Engineer: The target is a DUF1330 domain-containing protein from Pseudomonadota, and the site is a mostly helical surface with adjoining loops and a bit of strand. The binder is a nanobody.

Target sequence: MPAAYMIVQIKITREEGWPEYRQKVAELFARHGGRHLVRGGPVEVLEGSYDGRRLVIFEFPSMDVIRSVWDSPDYAEVKKLREGAGELDVWAVPGV

Starting binder: EVQLVESGGGVVQPGGSLRLSCAASGFTDNNYASYWYRQAAGIERELIAAIDPGGSIYYVDSVKGRFTISRDNSENTMYLQMNSLRAEDTGLYYCARIQPLPGLGPGAFKMIWGQGTLVTVSS

Numbering runs sequentially along each chain, with no antibody scheme. How do the two meet?

Analyst: Every structure and outcome here is a prediction, and none is a measurement. The binder's CDR1 and CDR2 gather around target R31 and H32, with CDR2 also reaching target S68, D71 and D74. CDR3 covers target H32, G33 and P61, while the framework meets target M1, D64 and S68. Each step is compared with the incumbent, the best design so far.

Engineer: What would you expect if A108W were applied to the binder?

Analyst: Expect stronger binding, probably. The CDR3 alanine only grazes target R35, whereas tryptophan rests against it. A broad aromatic ring suits arginine's long side chain and flat charged tip, which may explain the gain. The swap joins the incumbent.

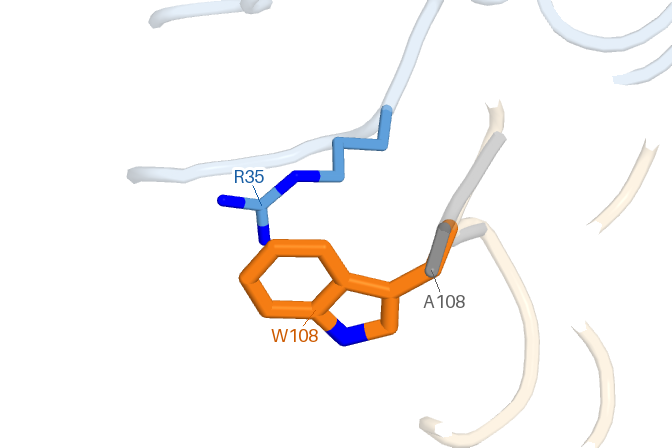
A108W beside target R35, with the old side chain gray, the new one orange and target residues blue. Here and below, any dashes link polar atoms that lie close in one sampled model; the discussion ignores those that don't recur across predictions.

Engineer: Does D52Y damage binding?

Analyst: It does; predicted binding suffers badly. Binder D52, in CDR2, forms a salt bridge with target R31 and a hydrogen bond with target H32, despite lying near the like charge of target D74. The tyrosine variant cannot be placed reliably, so its contacts are unknown. Lost charge and added bulk are both plausible causes.

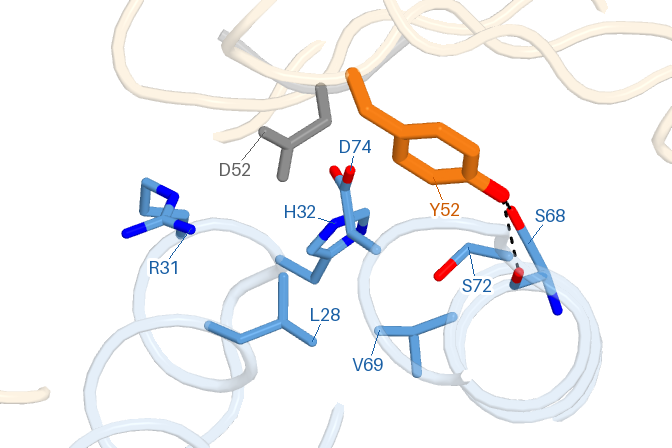
D52Y amid target residues including R31, H32 and D74.

Engineer: Is A33D predicted to strengthen or weaken binding?

Analyst: To weaken it greatly. Binder A33, in CDR1, makes a backbone-to-backbone hydrogen bond with target R31 and nestles against target H32. No dependable arrangement emerges with aspartate. My inference is that such a close approach leaves little room for a larger, charged group that needs water around it.

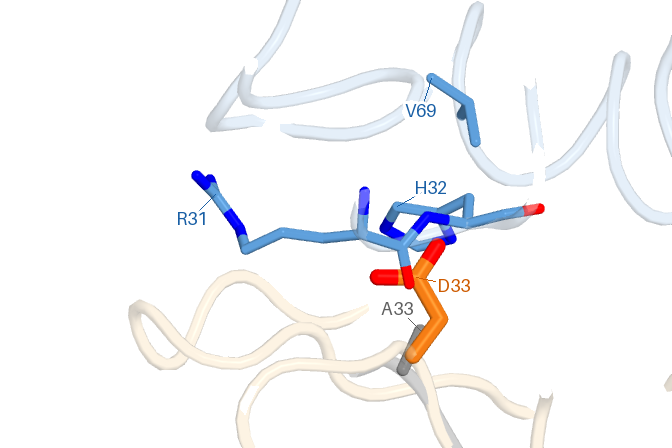
A33D laid onto the earlier design's pose, with target R31, H32 and V69.

Engineer: Your verdict on F109I: a help, a hindrance, or neither?

Analyst: Neither, really, in the prediction. The CDR3 phenylalanine lies against target G33. Isoleucine keeps that contact and adds target P61, which binder M111 now meets too. The ring seems dispensable, but the extra contacts bring no clear benefit, and the incumbent stands.

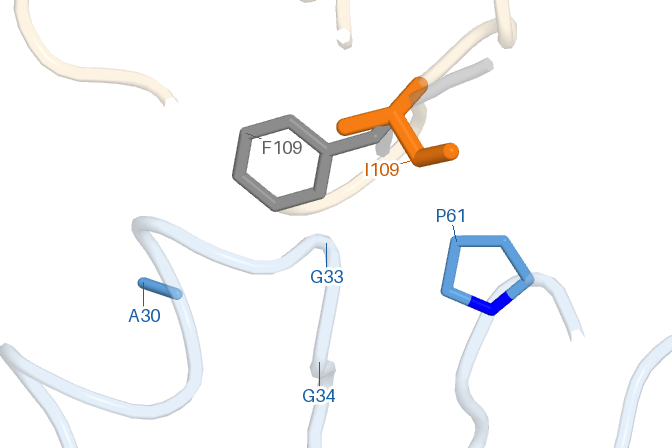
F109I with target A30, G33, G34 and P61.

Engineer: Any binding penalty from D52F?

Analyst: Yes, a large predicted penalty. Phenylalanine can supply neither the salt bridge to target R31 nor the hydrogen bond to target H32, and the modelled complex becomes uncertain. As with tyrosine, a bulky neutral ring appears to be a poor substitute for a small acid.

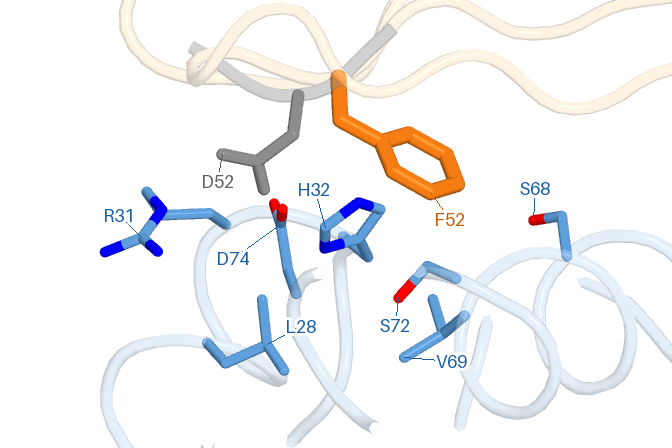
D52F among target residues including L28, R31, H32 and D74.

Engineer: Is the effect of binder Y32N on affinity positive, negative, or null?

Analyst: Negative, as computed. The CDR1 tyrosine leans on target R31. Asparagine instead hydrogen-bonds to that residue's backbone, and binder L47 loses its contact with target S68. The new bond apparently does not repay the lost packing.

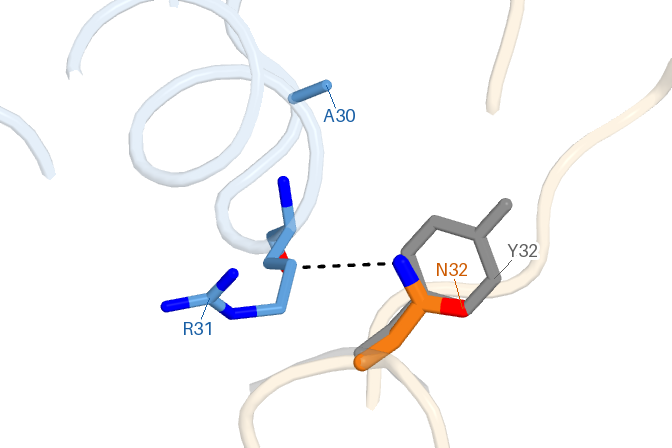
Binder Y32N beside target A30 and R31.

Engineer: What would you expect from D52P?

Analyst: Expect weaker binding, likely, though the drop is smaller than with the aromatics. Proline gives up the bonds to target R31 and H32 and only skims target H32 and D74. Binder L47 also parts from target S68. A compact side chain may be easier to accommodate, but it cannot replace the charge.

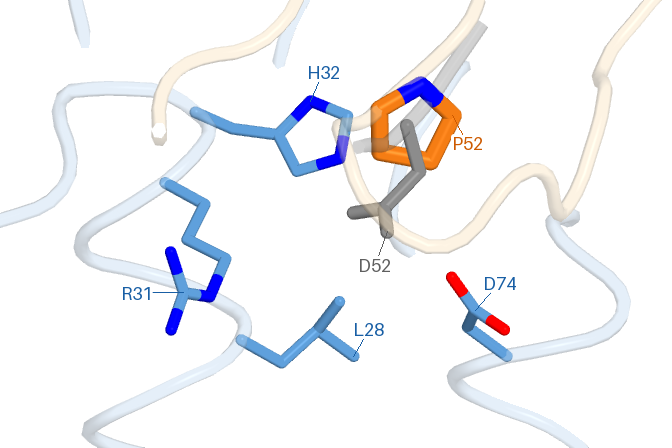
D52P with target L28, R31, H32 and D74.

Engineer: Assess whether F109T damages binding.

Analyst: It doesn't; predicted binding improves, and the incumbent now carries A108W+F109T. Threonine sits against target G33 just as phenylalanine does, so the contacts don't explain the gain. Since isoleucine makes little difference here, threonine's smaller size or its polarity may be what helps.

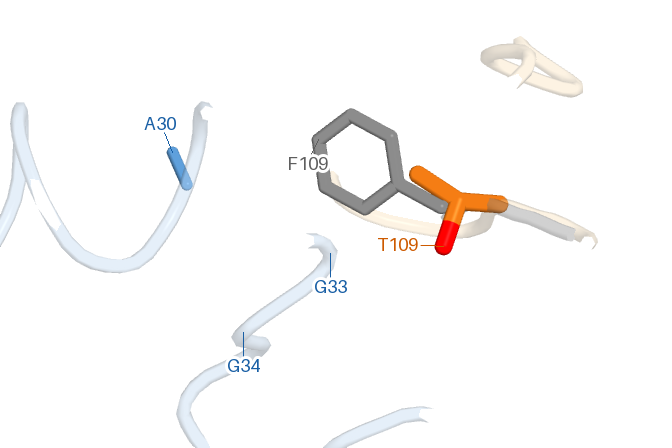
F109T near target A30, G33 and G34.

Engineer: Is D52L predicted to strengthen or weaken binding?

Analyst: To weaken it sharply. Leucine fits against target H32 and S72, but the salt bridge to target R31 goes, as does binder Y35's hydrogen bond to target H32. Binder S56 trades its packing and backbone bond at target D74 for another hydrogen bond to that residue and contact with target P73. Hydrophobic contact seems unable to replace the polar network.

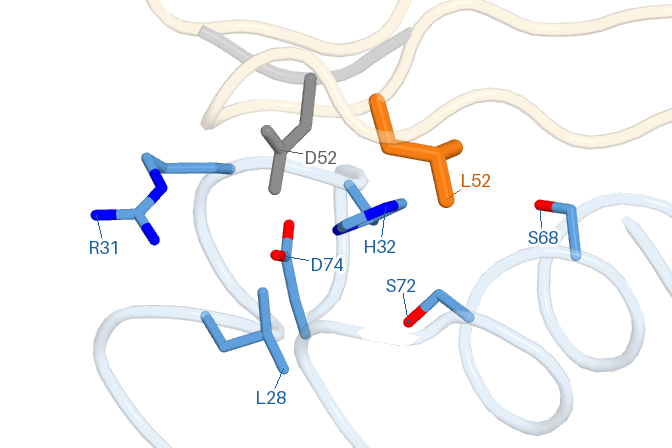
D52L amid target residues including R31, H32, S72 and D74.

Engineer: Would you call Y35I a help, a hindrance, or neither?

Analyst: A major hindrance, by the prediction. Binder Y35, in CDR1, hydrogen-bonds to target H32 and presses against target V65. With isoleucine there is no trustworthy placement to inspect. It is shorter and has no hydroxyl, so it probably cannot serve both partners.

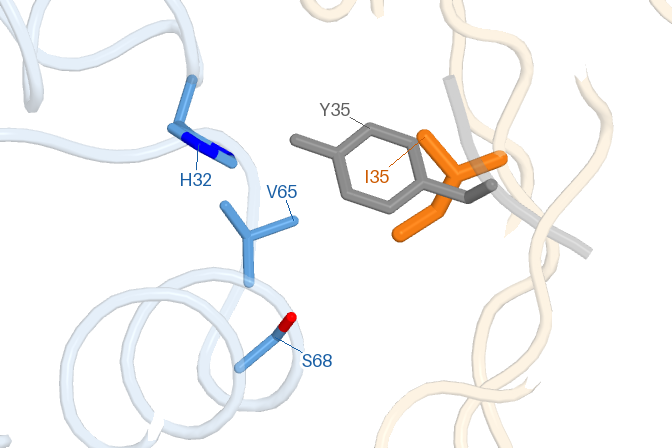
Y35I with target H32, V65 and S68.

Engineer: Any binding penalty from A50L?

Analyst: Yes, a heavy one is predicted. Binder A50, in CDR2, only brushes target S68, and with leucine the binder has no well-defined position on the target. Crowding is a reasonable guess: a light contact need not mean there is room to grow.

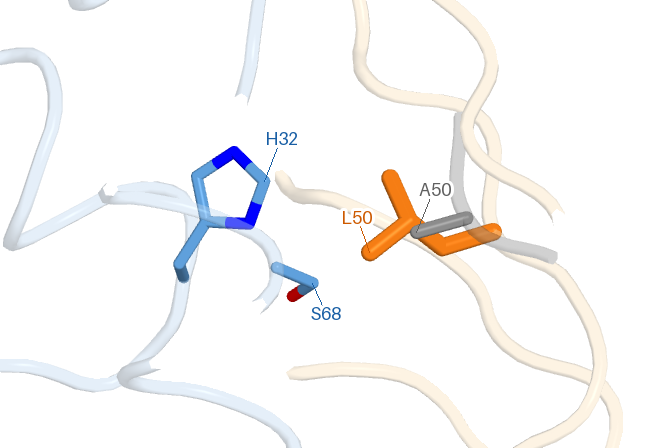
A50L beside target H32 and S68.

Engineer: Is D52N positive, negative, or null for affinity?

Analyst: Strongly negative, as modelled. Asparagine touches target H32, hydrogen-bonds to target H32 and D74, and removes the like-charge pairing with the latter. Binder S56 loses its packing and backbone bond at target D74, while gaining a different hydrogen bond there. But the salt bridge to target R31 is gone. Because asparagine is nearly aspartate's size, this is the clearest sign that the charge itself matters.

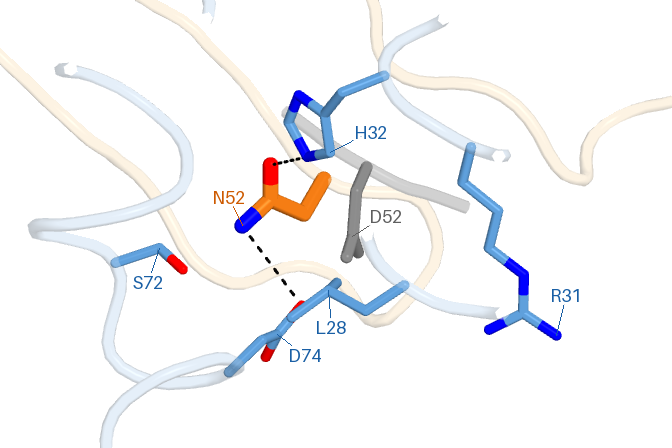
D52N among target residues including R31, H32 and D74.

Engineer: What would you expect if G107W were applied?

Analyst: Expect much weaker binding. The CDR3 glycine hardly reaches target R35. Tryptophan lies against target R35 and H36, but binder T109 loses contact with target G33. The loop may need glycine's flexibility or small size to seat its other residues.

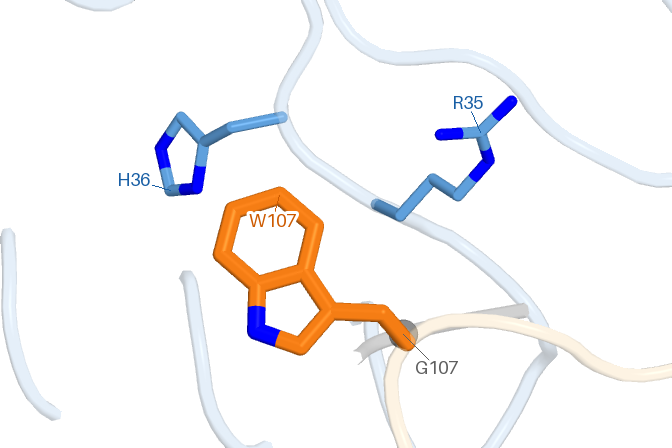
G107W with target R35 and H36.

Engineer: Does I57T damage binding?

Analyst: It doesn't; computed binding improves, and the swap enters the incumbent. This CDR2 position has only marginal contact with target P73 either way, and binder S56 loses its packing and its hydrogen bond to the backbone of target D74. The contacts don't account for the improvement.

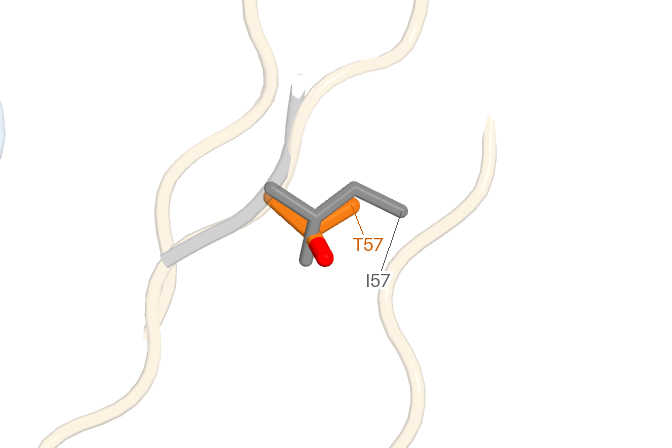
I57T, with no target residue close enough to be drawn.

Engineer: Is binder Y32H predicted to strengthen or weaken binding?

Analyst: Neither; predicted binding stays about the same, and the incumbent keeps tyrosine. Histidine rests on target R31 as tyrosine does. Taken with the setback from asparagine, that suggests a flat ring is the useful feature.

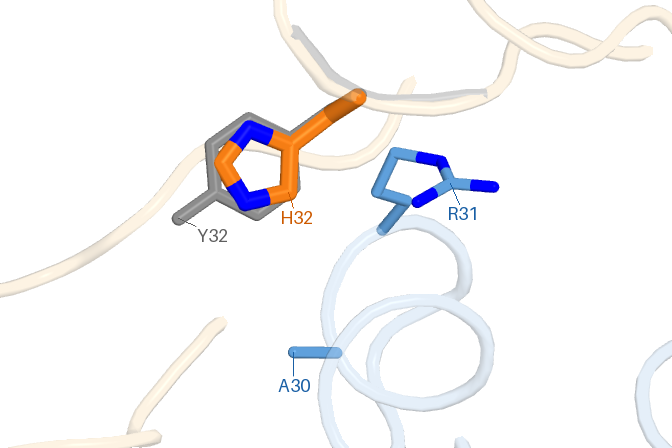
Binder Y32H beside target A30 and R31.

Engineer: And your verdict on binder N31H: help, hindrance, or neither?

Analyst: Neither, going by the prediction. Asparagine and histidine alike make only glancing contact with target R31, so this CDR1 position seems peripheral. The incumbent is unchanged.

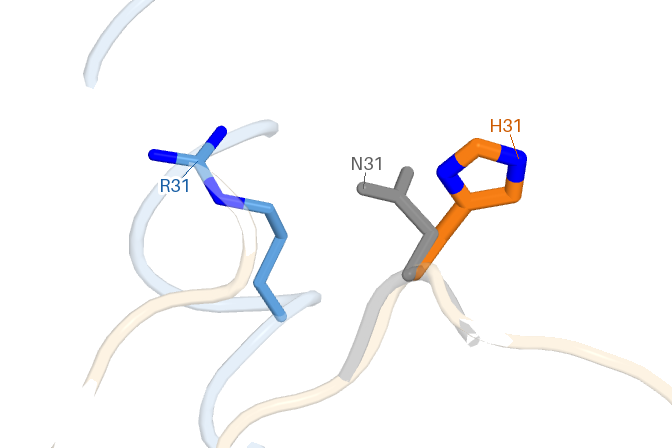
Binder N31H near target R31.

Engineer: Which design comes out best overall?

Analyst: The one carrying A108W+F109T+I57T. It is predicted to bind far better than the start, and its interface is modelled with confidence.

Its sequence: EVQLVESGGGVVQPGGSLRLSCAASGFTDNNYASYWYRQAAGIERELIAAIDPGGSTYYVDSVKGRFTISRDNSENTMYLQMNSLRAEDTGLYYCARIQPLPGLGPGWTKMIWGQGTLVTVSS

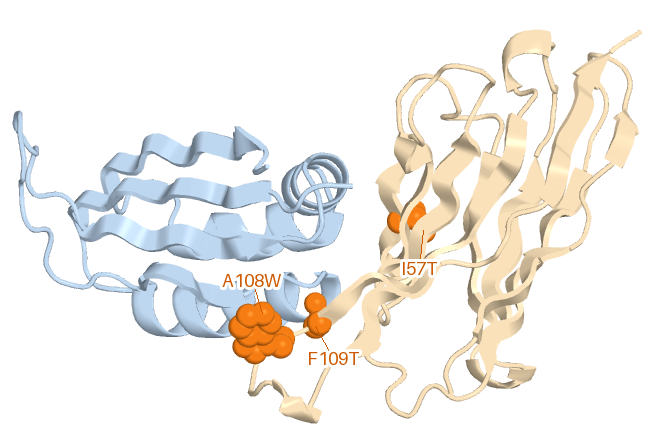
The whole final complex, with the target pale blue, the binder pale orange and side chains that differ from the start as orange spheres.

Engineer: So what does this target want from a binder?

Analyst: The predictions favor a close, polar fit around target R31 and H32. On the binder, that means aspartate at 52 for the salt bridge, a small alanine at 33 where the backbones meet, tyrosine at 35 to span target H32 and V65, and a ring at 32, either tyrosine or histidine.

In CDR3 they favor tryptophan at 108 against target R35, threonine at 109 against target G33, and glycine kept at 107. Threonine is also preferred to isoleucine at binder position 57, for unclear reasons. Binder Y37, L47, P53, Y58, I98 and M111 complete the interface, though no swap probes their preferences.

They argue against neutralizing binder D52, even to relieve its repulsion from target D74. They also discourage an acid at binder position 33, a short hydrophobic residue at 35, and added bulk at 50 or 107. An extra contact seems worth little here if it costs an interaction that already holds the binder in place.